User: The target is Cupin, from Actinomycetes: MKYVQSGGTTAAGPSDWFTGAVYIDGVQSPGEDSTLSCAHVRFTPGARTFWHTHPQGQTLYVTDGIGWVGTRTSTTQEIRPGDVVFIEPGEEHWHGATPERFMSHVALNEADDEGRVVTWLDPVTDDEYSA

The starting minibinder is: SDELEEMRAQAVNKFFAMMPILSDILDKVDSPRVRRQVKRLRKELLRNFLEVIREIEEEMAREQ

Folding the sequences together gives this model.
Amino acid sequence: MKYVQSGGTTAAGPSDWFTGAVYIDGVQSPGEDSTLSCAHVRFTPGARTFWHTHPQGQTLYVTDGIGWVGTRTSTTQEIRPGDVVFIEPGEEHWHGATPERFMSHVALNEADDEGRVVTWLDPVTDDEYSA
Amino acid sequence: SDELEEMRAQAVNKFFAMMPILSDILDKVDSPRVRRQVKRLRKELLRNFLEVIREIEEEMAREQ
């Protein structure tokens, strides 16, 4: 059993992968015994990920606030606490908080056979964010 | 330093603890005047939080 106390592992989301202020608490890192990657991610108002993909897909569980999620083929969709989002392997997507509200979620991913979890792409423009 | 990183984590935790309180007020109050004041407070809180974070991160950079 491994216990991790809250607040001790918070990192700032890198500006290469996020617009605005985002904070990430690692819950589980993939390793020899498990491919699971799990993080608690908190977005300040207006903050969001860049476009990205996951080779094994991604599951989001929204814990608080109001957020948005988008794909290349859909308009921005609102997400709220308790909502679950399933992103398909290889599907280009983004997610974040709305302009006026914060948002937090748990992100679950799996590492592939080569240990890859994510591929980061370009920033989400203001026009795309509001679409 | 570990101390500065802990300060940042504490500031982040406090900010994200306060935001749901403000949102709850907005969900329950119909008064346009009260809602306007709460929205203003929310905007000010975000601004002040980012300034505090900037100061902490600048101090971290000076330690390098």

Expert: Every structure and binding effect discussed here is a computational prediction, not a measurement.

User: In the binder's second helix, L46 rests against the target's T44 and P45. What does L46H do?

Expert: The mutant is a better predicted binder and becomes the working design. H46 keeps the same partners, and its compact, partly polar ring may suit a threonine and proline better than leucine does.

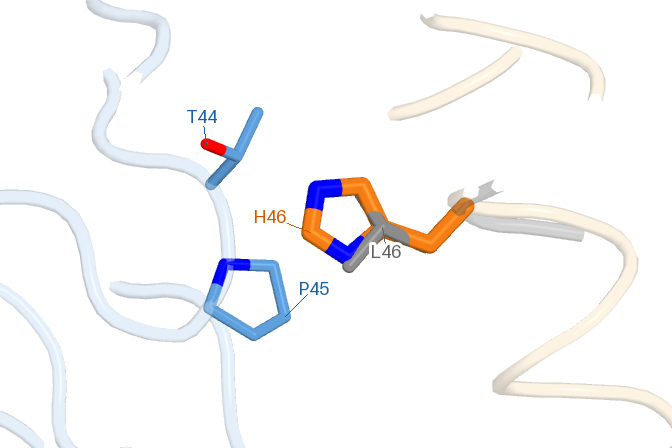
L46H beside the target's T44 and P45, with the old side chain gray, the new one orange and target residues blue. Here and below, any dashes link polar atoms that lie close in one sampled model; the description keeps to bonds found in a majority of the models.

User: A9, in the first helix, only grazes the target's T10. What about A9Y?

Expert: It is predicted to bind worse, so A9 stays. The tyrosine lies against the target's G7 and G8 and hydrogen-bonds to the G7 backbone, but these added contacts don't explain the loss.

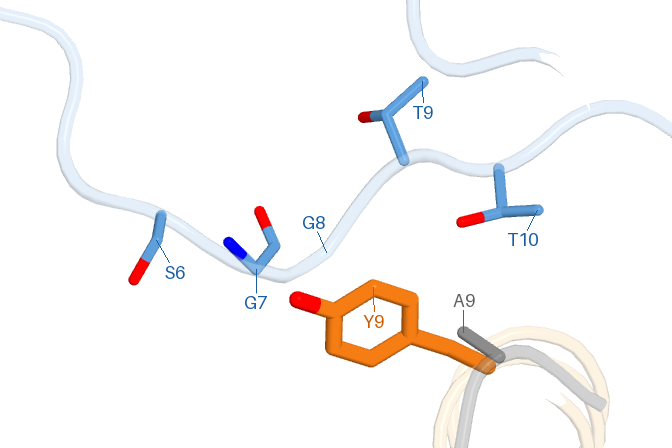
A9Y with target residues S6 through T10.

User: How does H46W fare, replacing the histidine that sits on the target's T44 and P45?

Expert: Predicted binding is far worse, and H46 is kept. No reliable bound arrangement emerges. Tryptophan may simply be too large here.

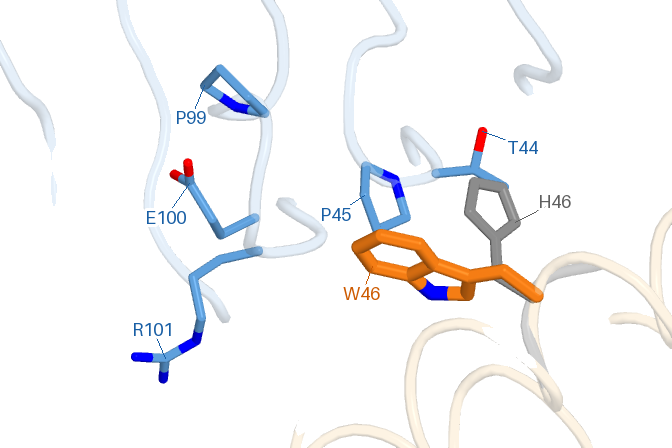
H46W laid onto the earlier design's pose, with the target's T44, P45, E100 and R101.

User: And H46Q, at that same contact with T44 and P45?

Expert: This is a much poorer predicted binder and is dropped. The model cannot place it with confidence. Glutamine is polar but flexible, which suggests that histidine's shape matters as well as its polarity.

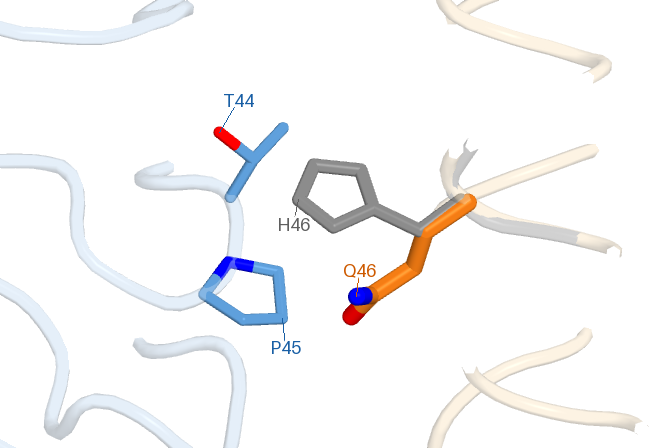
H46Q overlaid on the earlier design's pose, near the target's T44 and P45.

User: E5, early in the first helix, just brushes the target's T10. What happens with E5D?

Expert: Predicted binding is essentially unchanged, and the working design keeps E5. The shorter aspartate has no lasting contact with the target, so that light touch probably contributes little.

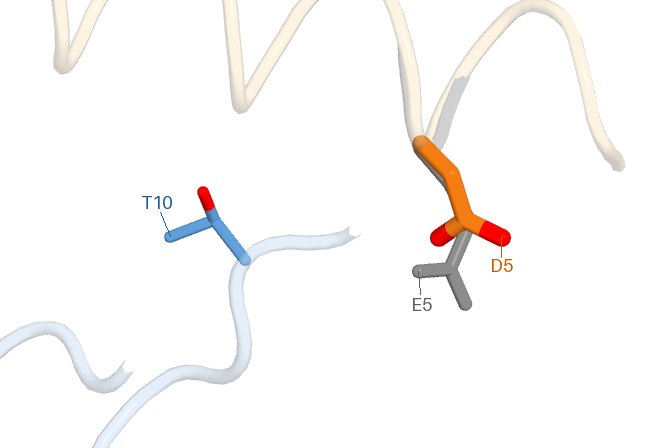
E5D near the target's T10.

User: A turn along, R8 hydrogen-bonds to the backbone of the target's T10. What does R8I give?

Expert: A far poorer predicted binder, so R8 remains. The mutant's placement is uncertain. Isoleucine's side chain cannot donate a hydrogen bond, and losing it may release this end of the helix from the target loop.

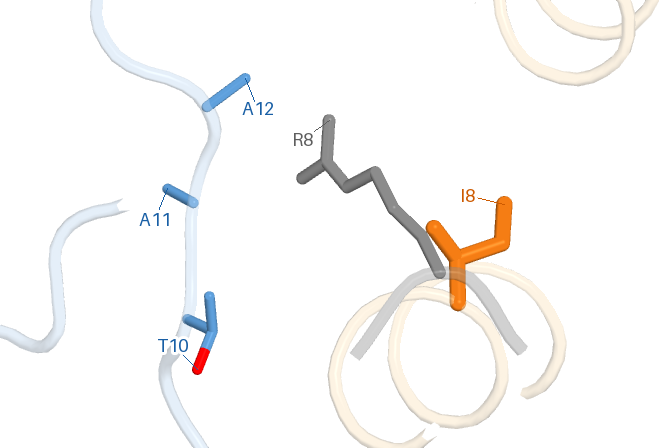
R8I with the target's T10, A11 and A12.

User: P20, in the first helix, touches the target's F102, while the binder's loop residue S31 makes no steady contact. What about P20A with S31H?

Expert: The mutant is predicted to bind far better and is the new working design. A20 still meets F102, H31 has no steady partner, and the binder's S23 stops leaning on the target's R101. Replacing a proline may steady the helix, since alanine restores a backbone hydrogen-bond donor, but neither mutation can be credited alone.

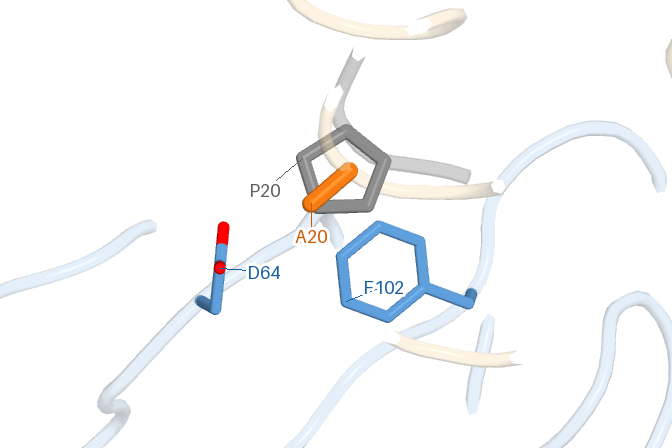
P20A with the target's D64 and F102.

User: F49, in the second helix, lies against the target's Y23. How does F49W do?

Expert: It is predicted to bind much worse and is set aside. No dependable complex is modelled. Tryptophan is still aromatic, but its larger ring system may not fit beside Y23.

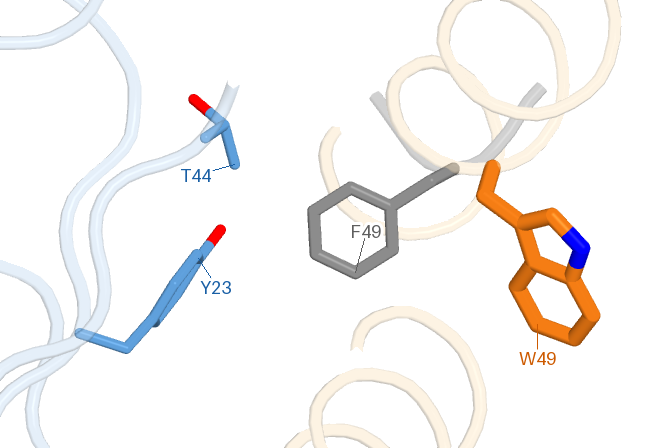
F49W with the target's Y23 and T44.

User: R8 bonds to the target's T10 backbone, and F16, in the first helix, nestles among the target's Y23, R42, F43, T44 and F102. What if R8F and F16A come together?

Expert: Predicted binding falls sharply, and neither is adopted. The mutant has no trustworthy pose. It gives up both a hydrogen-bond donor and a central ring, but since R8I alone is also very damaging, the cost of F16A cannot be separated out.

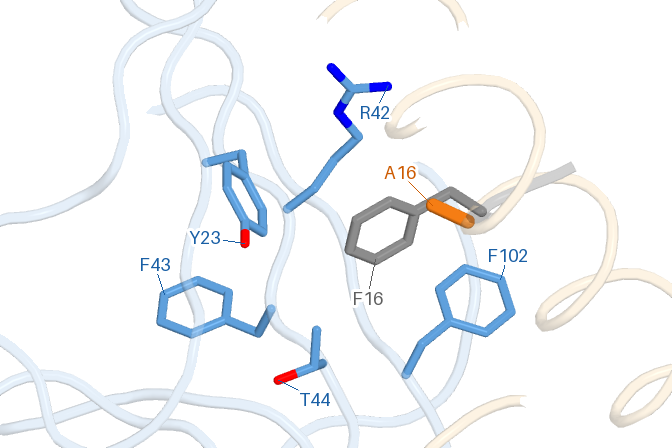
F16A laid onto the earlier design's pose, with the target's Y23, R42, F43, T44 and F102.

User: N13, in the first helix, hydrogen-bonds to the target's R42, and I53, in the second, skims the target's Y23. What about N13D with I53E?

Expert: The pair makes a poorer predicted binder and is not kept. D13 forms a salt bridge with R42, E53 presses on Y23, and the binder's S23 regains its packing on the target's R101. Partly burying new charges may cost more than these contacts return, though either mutation could be responsible.

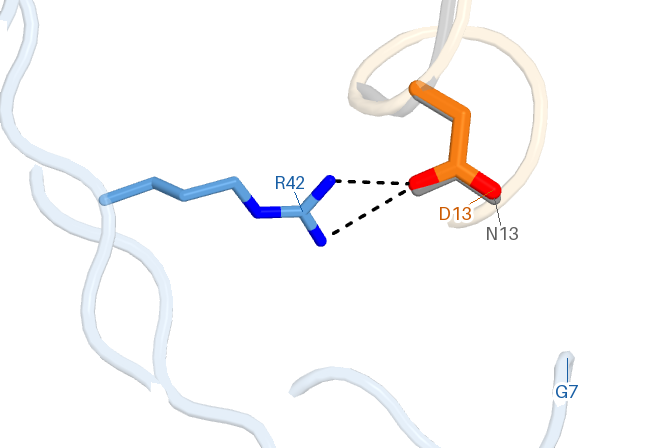
N13D with the target's G7 and R42.

User: E6, in the first helix, has no regular target partner. What does E6A do?

Expert: It makes no real difference to predicted binding, so E6 stays. A6 also has no steady contact, as expected outside the interface. The binder's S23 loses a hydrogen bond to the target's R101 without evident cost.

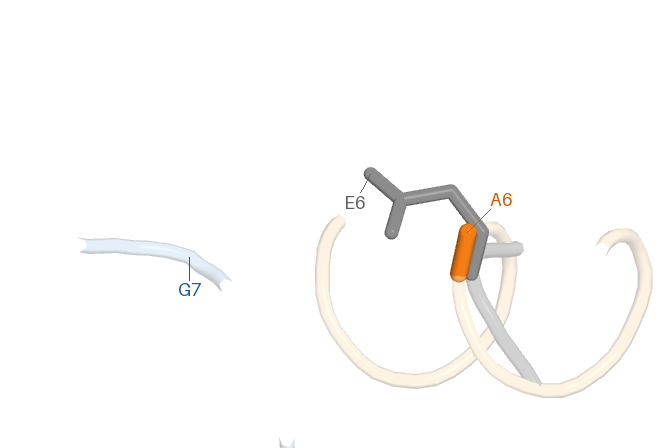
E6A with the target's G7.

User: V12, in the first helix, sits on the target's Y23. And V12I?

Expert: This mutant is predicted to bind about equally well, and V12 is retained. I12 also sits on Y23, so either branched side chain seems adequate. Elsewhere, the binder's S23 trades a hydrogen bond for packing with the target's R101, and the binder's R42 gains a salt bridge to the target's E100.

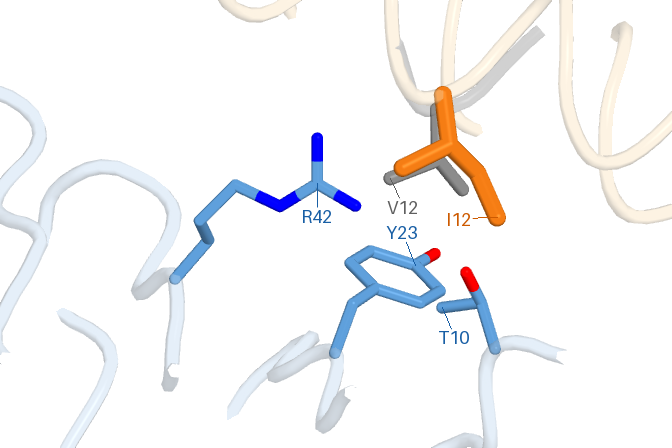
V12I with the target's T10, Y23 and R42.

User: The binder's own R42, in the second helix, lies on the target's E100 and hydrogen-bonds to its backbone, close to the target's positively charged R101. What comes of R42A?

Expert: A better predicted binder, which becomes the working design. A42 makes no steady contact, but the binder's S23 gains a backbone hydrogen bond to R101 and packs against the target's F102, while its L26 meets R101. Removing the repulsion between arginines probably lets R101 settle against the first helix.

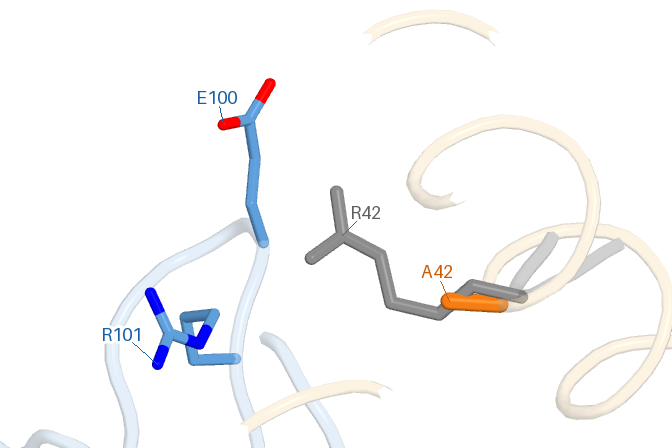
The binder's R42A with the target's E100 and R101.

User: S23, in the first helix, now hydrogen-bonds to the target's R101 and touches F102. K39, in the second, lies along the target's E100 and forms a salt bridge with it. What about S23P with K39R?

Expert: The mutant is predicted to bind far worse, so both are discarded. P23 merely packs against R101, R39 has no steady partner, and the binder's L26 and D27 lose their packing and salt bridge with R101. Proline lacks serine's hydroxyl and may distort the helix, but the lost E100 pairing could matter too.

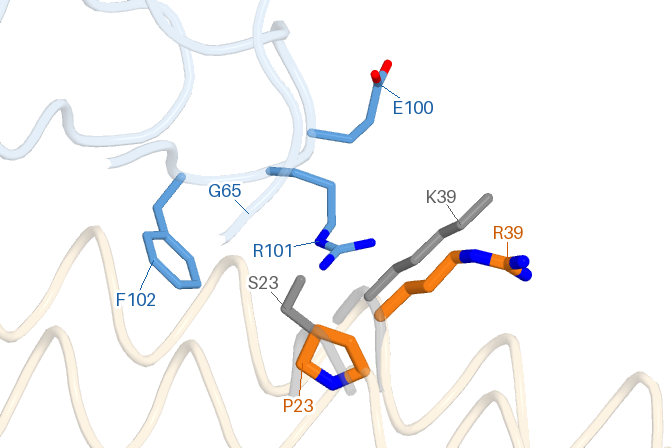
S23P and K39R with the target's G65, E100, R101 and F102.

User: What does F49L do, replacing the ring that rests on the target's Y23?

Expert: It gives a much poorer predicted binder, and F49 stays. L49 loses Y23 and only grazes the target's T44, although the binder's H46 gains a hydrogen bond to T44. Given the tryptophan result, this spot seems to need phenylalanine's particular size and shape.

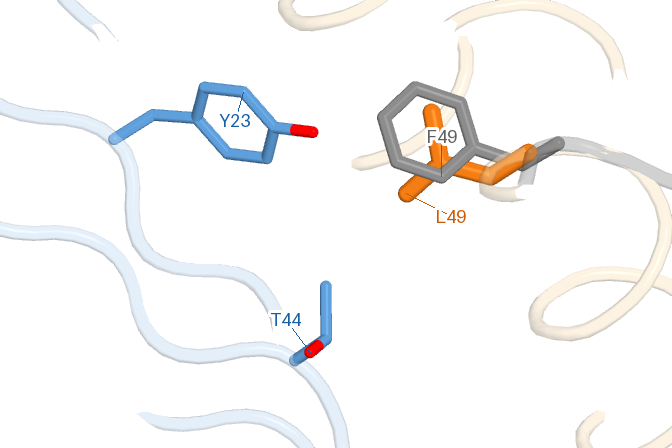
F49L with the target's Y23 and T44.

User: H46 still lies on the target's T44 and P45. How does H46N fare?

Expert: It is predicted to bind worse, so histidine remains. The smaller asparagine hardly reaches either residue. With leucine, tryptophan and glutamine also behind histidine, a modestly sized ring appears to fit best.

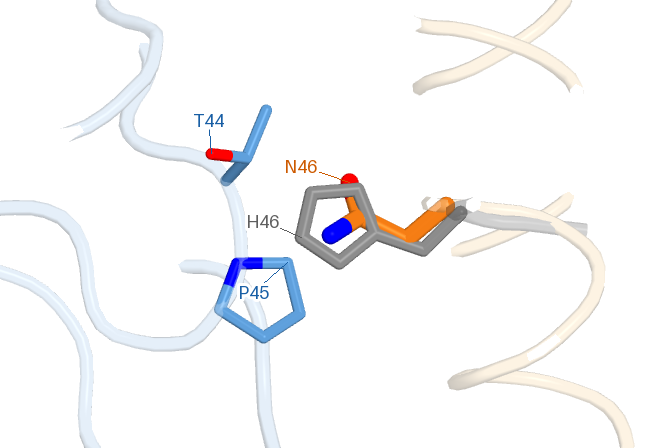
H46N with the target's T44 and P45.

User: And F49E, in place of that ring against the target's Y23?

Expert: Predicted binding is far worse, and the mutation is rejected. E49 holds no steady contact and the binder shifts on the target, probably because a charged side chain cannot replace the aromatic packing.

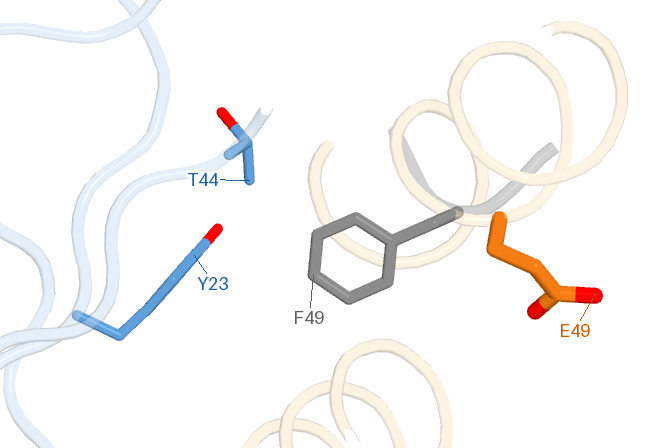
F49E with the target's Y23 and T44.

User: Which design is best overall, and what does this target want?

Expert: The best carries P20A, S31H, R42A and L46H. It is a far better predicted binder than the start, with a confidently modelled interface: SDELEEMRAQAVNKFFAMMAILSDILDKVDHPRVRRQVKRLAKELHRNFLEVIREIEEEMAREQ

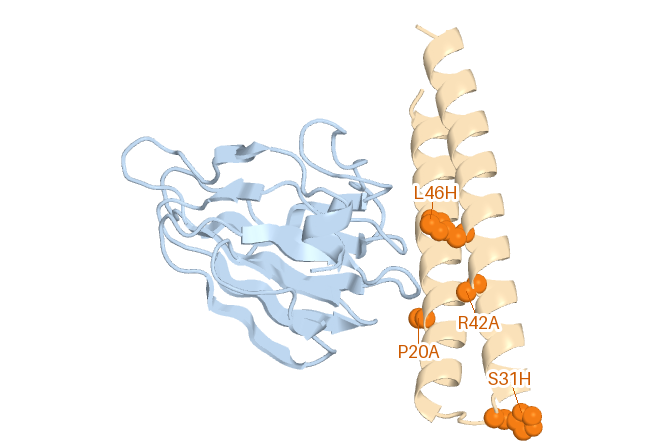
The whole final complex, with the target pale blue, the binder pale orange and side chains that differ from the start as orange spheres.

The predictions favor a hydrophobic center, with the binder's F49 and V12 (or isoleucine) on the target's Y23. The binder's F15, F16, M19 and A20 extend it across the target's T44 and F102, though their individual contributions are untested. Histidine at binder position 46 best suits the target's T44 and P45.

Around this center, they favor the binder's R8 bonding to the target's T10 backbone. The best design also pairs N13 with the target's R42, K39 with the target's E100, and S23, L26 and D27 with the target's R101. Binder positions 5 and 6 tolerate the changes tried.

The predictions favor a small, neutral side chain over arginine at binder position 42, near the target's R101. They disfavor tyrosine at 9 and the replacements tried at 8, 46 and 49. Designs without proline at 20 or 23 also fare better, although that evidence comes only from paired mutations.